# Design review: a minibinder against a nicotinate-nucleotide adenylyltransferase

The target was a probable nicotinate-nucleotide adenylyltransferase from Desulfobulbaceae. Its site was a largely nonpolar surface of helices and loops, with a tryptophan on one of the loops.

Target sequence: MERIGLFGGTFDPVHAGHLAIAEQAAEELRLDQVLFIPAADPPHKRKTWANYAQRVAMLEAALAGCDRFSISLIEAELPAPSYTVDTLRELRKRLTGQFYFLLGADSLLDIHLWHRFQDLLKLTKFIVISRPGIPLAAMRQAMERLPGPFLPDAAGMRWLRADGAEFILLINRLKEDVSSTVIREQFRRGKKTELRDD

Starting binder, 87 residues: MKKFLILNISDEDKPPEDINDDYSLFKKVKLEDDAGKILKEVIKKLKKKDDLPDLIIVFADKDKSLKKVIKYYKKKGVNIKFIDKKQ

Predicted structure:
Amino acid sequence: MERIGLFGGTFDPVHAGHLAIAEQAAEELRLDQVLFIPAADPPHKRKTWANYAQRVAMLEAALAGCDRFSISLIEAELPAPSYTVDTLRELRKRLTGQFYFLLGADSLLDIHLWHRFQDLLKLTKFIVISRPGIPLAAMRQAMERLPGPFLPDAAGMRWLRADGAEFILLINRLKEDVSSTVIREQFRRGKKTELRDD
Amino acid sequence: MKKFLILNISDEDKPPEDINDDYSLFKKVKLEDDAGKILKEVIKKLKKKDDLPDLIIVFADKDKSLKKVIKYYKKKGVNIKFIDKKQ
């Protein structure tokens, strides 16, 4: 059975961190593909860098040559607001395989409040990526508080409920990636000011 | 993994706040600058530091100077994709 990662986000813009997360998830969970799902109607009110078409175009450019990564425009085909459960129900009609939805650790803290959360658990397994400020211990505590019970494996990384609902916790390797560090140093050290004045 | 840089060339003073994006470069167009000059200077600095990414995505308004610089560096083997802000 094909193993399909689902990576929802605004991608405004897409960046190397997004690609690194998708790569890590695909490697560690042996995903056959990762489907990027840009938001057609982003949920917050702040101004975005780019409109939907521009965000899709940047994503296409960033993913070019990555055979395992593709883009779904499905949220532009759905009525607003695009709840994740509705997006996944529609994807289920078009794709055969086991879904793995990529979730930031911050979203883990309130996923039980998401629209039709119990239905969502039937449509996909979850891969939870750590975030700055949300250590692994906090992710495990969040798993203990979910409507469950979800029981951990020996390492405390795979959490399974009796009906087959599953969360897999991953520690984001990006903070250890030297190549991303080089690009970040150009933007973070005030050298951008020097570049502008050169 | 492929390394890329998003270069946002804008007439705005600064990018939108609260984007946790350490992987992009914002350049404001000054009175006498054009977007082509800005792109040229960014590429020269990256090459000098031996830090040229596998792809540069240029997010900017369409501009004759910018298009000429893009065409020039594409011929030199720099991988550039232009995204028009007015699209």

All structures and binding effects here were computed rather than measured. Each trial applied replacements chosen by a script to the parent, meaning the best design so far.

## The strand phenylalanines

Trial 1 replaced F with M at position 59, in the binder's third strand. The complex was predicted to be less tight than the parent's. Methionine kept target W49, Q54 and M58 but lost A50, and the shifted pose cost binder K2 its hydrogen bonds to the backbone of target A61 and A64. A rigid ring probably seated the strand better than a flexible chain.

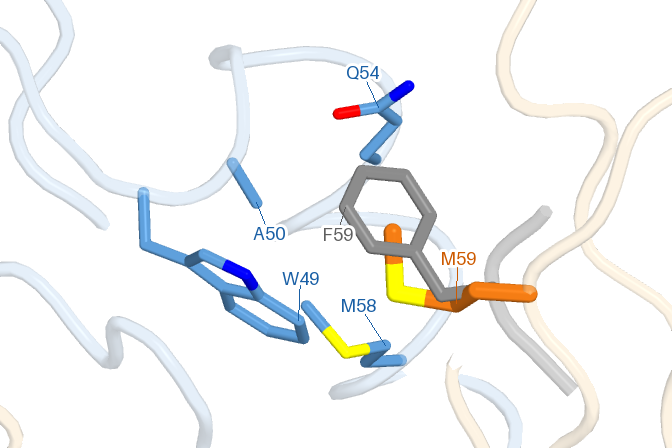
F to M at position 59, with the old side chain gray, the new one orange and target W49, A50, Q54 and M58 blue. In every panel, a dashed line is a polar contact in that particular model; the text goes by what most predictions agree on, which may be fewer bonds.

Trial 2 changed F to W at position 4, in the first strand. The computed effect was a reduction in binding. Both rings lay against target V14, H15, A16, L19 and A62, but with tryptophan the binder moved and lost contacts at its positions 1, 24 and 59. The larger ring apparently fitted only at a cost elsewhere.

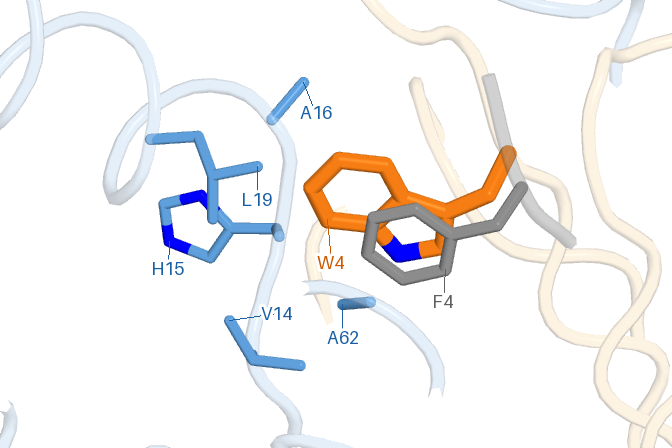
F to W at position 4, with target V14, H15, A16, L19 and A62.

Trial 3 changed F to E at position 4. Modeling suggested far looser binding than the parent's. No reliable pose emerged, but burying a carboxylate in that mostly nonpolar pocket would plausibly be costly.

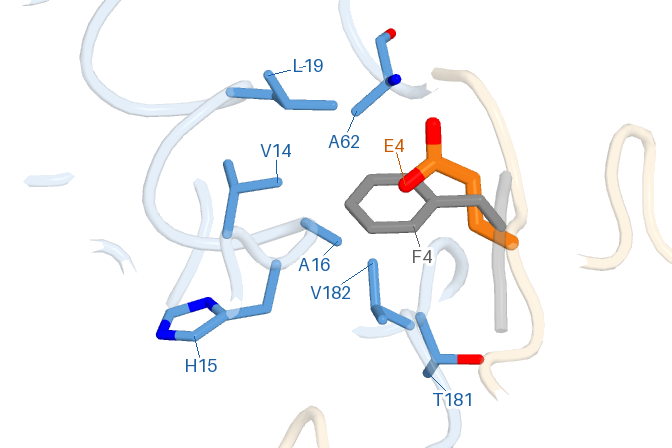
F to E at position 4, near target V14, H15, A16, L19 and A62.

## The long loop and the surrounding fold

Trial 4 changed D to S at position 21, in the long loop after the first strand. Binding was expected to stay about level with the parent. Serine gave up the aspartate's contact with target H15, which therefore seemed to contribute little.

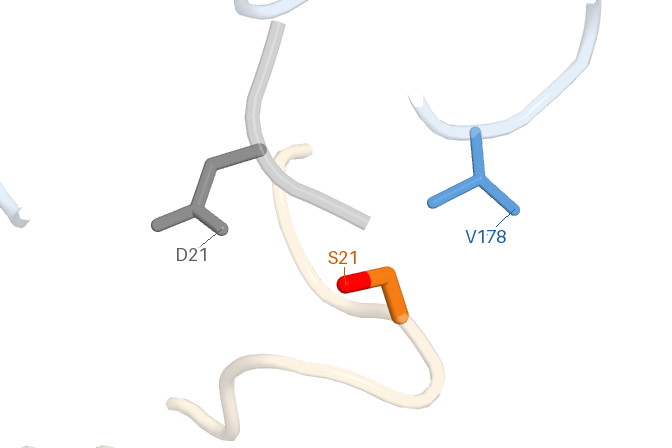
D to S at position 21, with target V178 and the old binder overlaid on the new pose.

Trial 5 combined F to Q at position 4 with K to W at position 28, in the second strand. This binder was predicted to stick far worse than the parent and could not be placed with confidence. K28 had made no steady target contact, so a polar amide in the F4 pocket was the likelier cause, although the replacements were not separated.

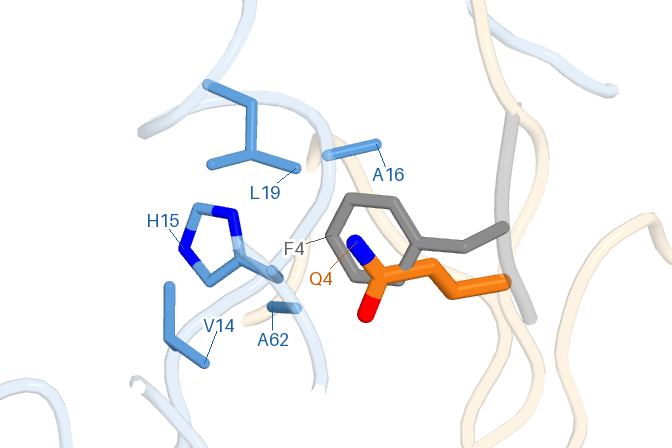
F to Q at position 4, with target V14, H15, A16, L19 and A62.

Trial 6 changed S to Y at position 24, in the long loop. The modeled complex was about as tight as the parent's. Tyrosine kept target W49 and added P13, while binder I19 lost W49, perhaps cancelling the gain.

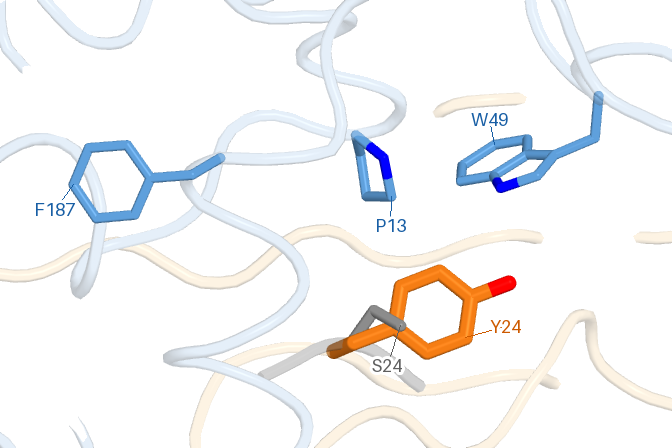
S to Y at position 24, with target P13, W49 and F187.

Trial 7 changed D to L at position 22, in the same loop. The predicted effect was roughly neutral. Aspartate had only grazed target R184, whereas leucine rested on P13. Binder I57 also reached target M58, but binder Y23, S24 and F59 lost contacts, suggesting an even trade.

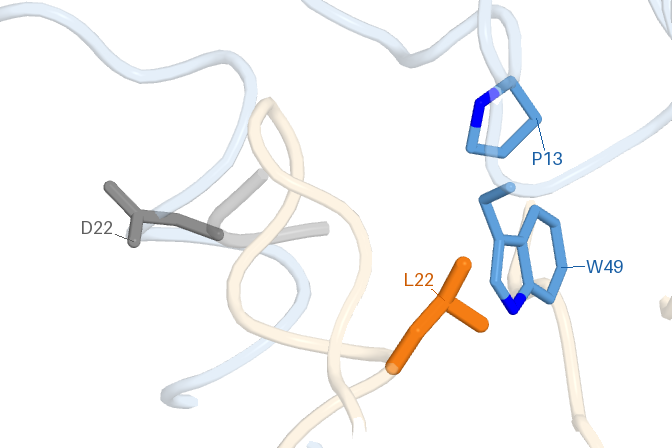
D to L at position 22, with target P13 and W49 and the old binder overlaid on the new pose.

Trial 8 changed L to E at position 46, in the binder's helix. The model suggested essentially unchanged binding. Neither side chain held a steady target contact, which may explain why the charge was tolerated. The starting design remained the parent.

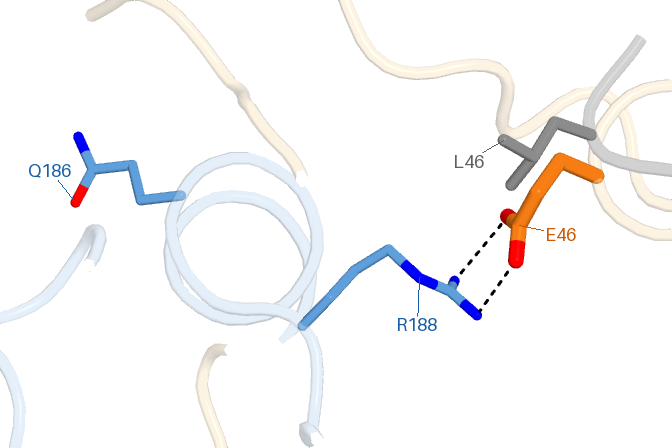
L to E at position 46, with target Q186 and R188.

## The N terminus and the loop tyrosine

Trial 9 changed M to H at position 1. Binding was expected to increase, and this variant became the parent. Methionine had lain against target L19 and E23, while histidine merely brushed A20 and E23 in a shifted pose. These contacts did not explain the gain.

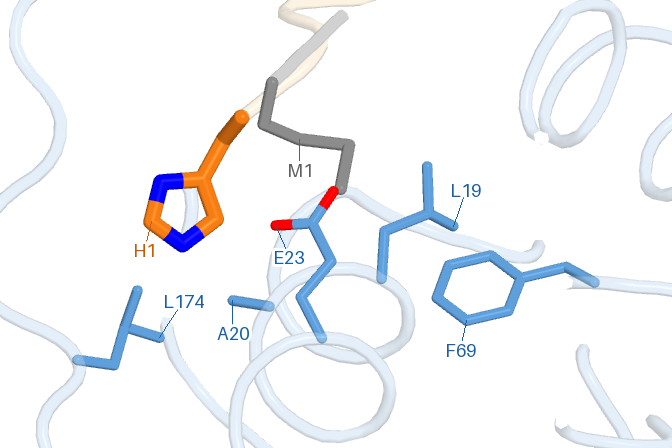
M to H at position 1, near target L19, A20 and E23.

Trial 10 changed Y to W at position 23. The binder was predicted to hold the target less well than its parent did. Tyrosine had sat against target H15, whereas tryptophan met A16 and V178. The bulkier ring may have displaced the loop, and a new hydrogen bond from binder D18 to target W49 did not compensate.

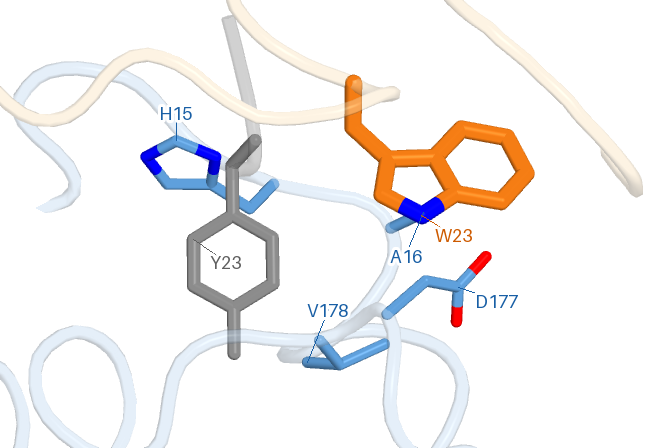
Y to W at position 23, with target H15, A16, D177 and V178 and the old binder overlaid on the new pose.

## The sheet face and the helix

Trial 11 paired D to G at position 18, in the long loop, with F to P at position 59. The predicted complex was far weaker than the parent's, with no dependable pose. D18 had lacked a steady contact, while F59 had covered target A50, Q54 and M58. Proline removed that ring and a backbone NH, probably disrupting the strand, though glycine may also have loosened the loop.

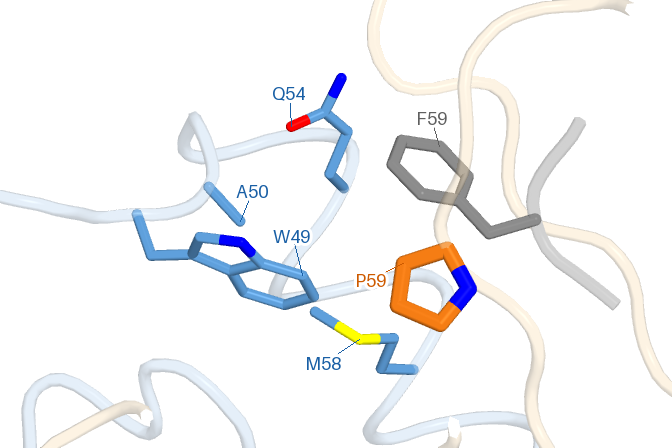
F to P at position 59, with target W49, A50, Q54 and M58.

Trial 12 changed I to T at position 6 and N to L at position 8, both in the first strand. The computed effect was an improvement, and both were carried forward. Isoleucine had touched target P13 and W49; threonine kept P13 and hydrogen-bonded to the backbone of V14. Position 8 moved from target W49 to P13. Elsewhere, binder S10 and F26 gained target W49, and binder I57 gained target M58. A hydroxyl for exposed backbone and a leucine for the proline ring plausibly suited this target loop, but neither replacement was tested alone.

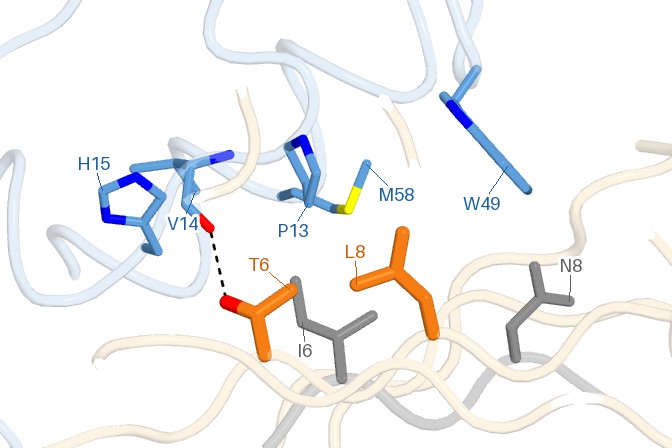
I to T at position 6 and N to L at position 8, near target P13, V14 and W49.

Trial 13 combined K to N at position 45, in the helix, with K to A at position 86, near the C terminus. Modeling suggested no real change from the new parent. Position 45 lost a glancing contact with target Q186, and position 86 still skimmed Q54, so neither lysine appeared important.

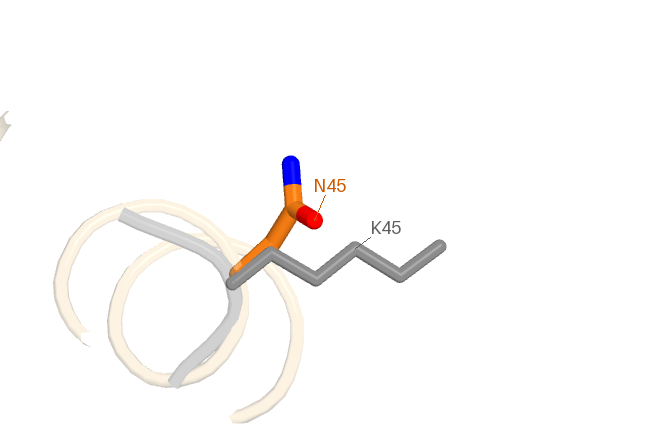
K to N at position 45, with the old binder overlaid on the new pose and no target residue close enough to draw.

Trial 14 combined F to M at position 4 with L to K at position 46. Binding was expected to fall far below the parent's, and no trustworthy pose was found. L46 had no steady target contact and had earlier tolerated glutamate, so suspicion fell on removing the ring from target V14, H15, A16, L19 and A62. Nonpolar character alone seemed insufficient there, though an effect of the lysine could not be excluded.

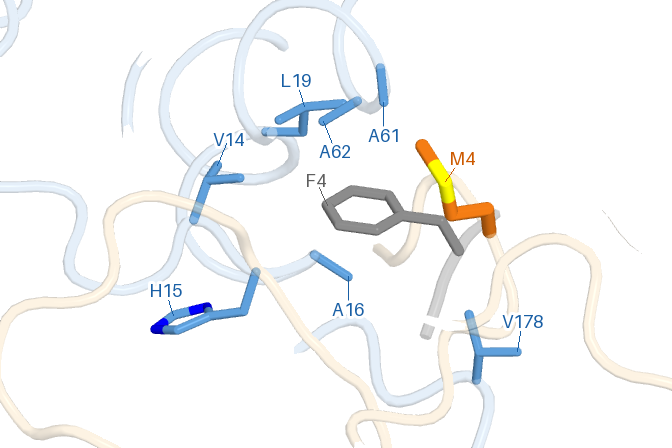
F to M at position 4, overlaid on the earlier design's pose, near target V14, H15, A16, L19 and A62.

## The long loop and the second strand

Trial 15 changed I to W at position 19 and L to Y at position 25. This binder was predicted to stick about as well as the parent. Tryptophan reached target P13, where isoleucine had made no steady contact, but tyrosine lost the leucine's packing against target F187. The two effects may have offset each other.

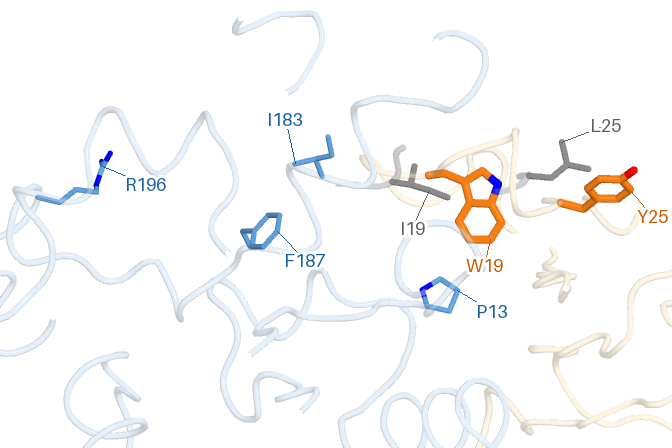
I to W at position 19 and L to Y at position 25, near target P13, I183 and F187.

Trial 16 changed K to F at position 28. The modeled complex was about as tight as the parent's. Unlike lysine, phenylalanine reached target W49, but binder F26 moved from W49 to P13 and H15, and binder Y23 lost target H15 and G17. Packing seemed to be redistributed without net benefit.

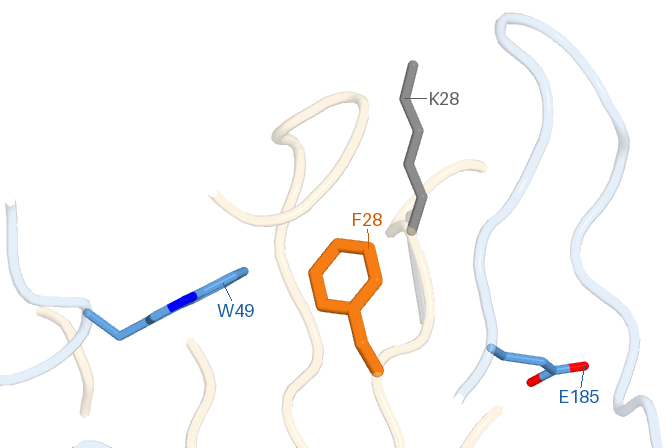
K to F at position 28, with target W49 and E185 and the old binder overlaid on the new pose.

Trial 17 changed I to H at position 19. The predicted effect was an improvement over the parent, and the replacement was kept. Isoleucine had no steady contact, and histidine only grazed target D12 and P13. However, binder P16 now rested on target D12, and binder D18 hydrogen-bonded to the backbone of target F11 and D12. Histidine may have acted indirectly, by favoring a loop shape that brought its neighbors into contact.

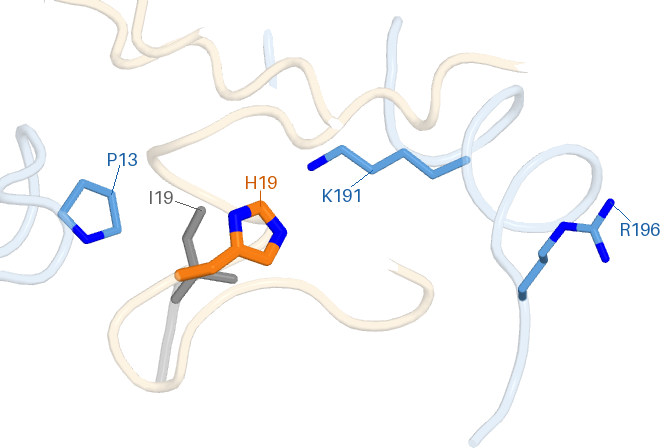
I to H at position 19, with target P13, K191 and R196.

## The whole interface

The best design came from trial 17 and was predicted to bind far better than the start. It carried M to H at position 1, I to T at position 6, N to L at position 8 and I to H at position 19.

Final binder: HKKFLTLLISDEDKPPEDHNDDYSLFKKVKLEDDAGKILKEVIKKLKKKDDLPDLIIVFADKDKSLKKVIKYYKKKGVNIKFIDKKQ

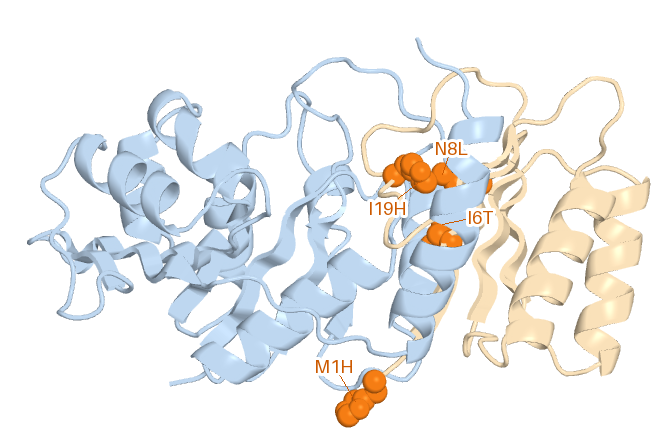
The final complex, with the target pale blue, the binder pale orange and side chains that differ from the start as orange spheres.

The predictions favored two phenylalanine anchors: binder F4 against target H15, A16, L19 and A62, and binder F59 against target W49, A50, Q54 and M58. Every variant that altered either fared worse, even with tryptophan at position 4 or methionine at position 59. Charge at position 4 was especially unfavorable, as were the paired replacements that included glutamine or methionine there, or proline at position 59.

Around those anchors, the predictions favored hydrogen bonds to the target backbone at F11, D12 and V14, together with nonpolar cover for P13 and W49. In the binder, that meant a small hydroxyl side chain at position 6 paired with leucine at 8, and aspartate at 18 beside histidine at 19. Histidine was also preferred to methionine at position 1, for unclear reasons, and tyrosine to tryptophan at 23. The predictions gave no reason to add hydrophobic bulk at positions 22, 24 or 28, where each new contact came with losses elsewhere.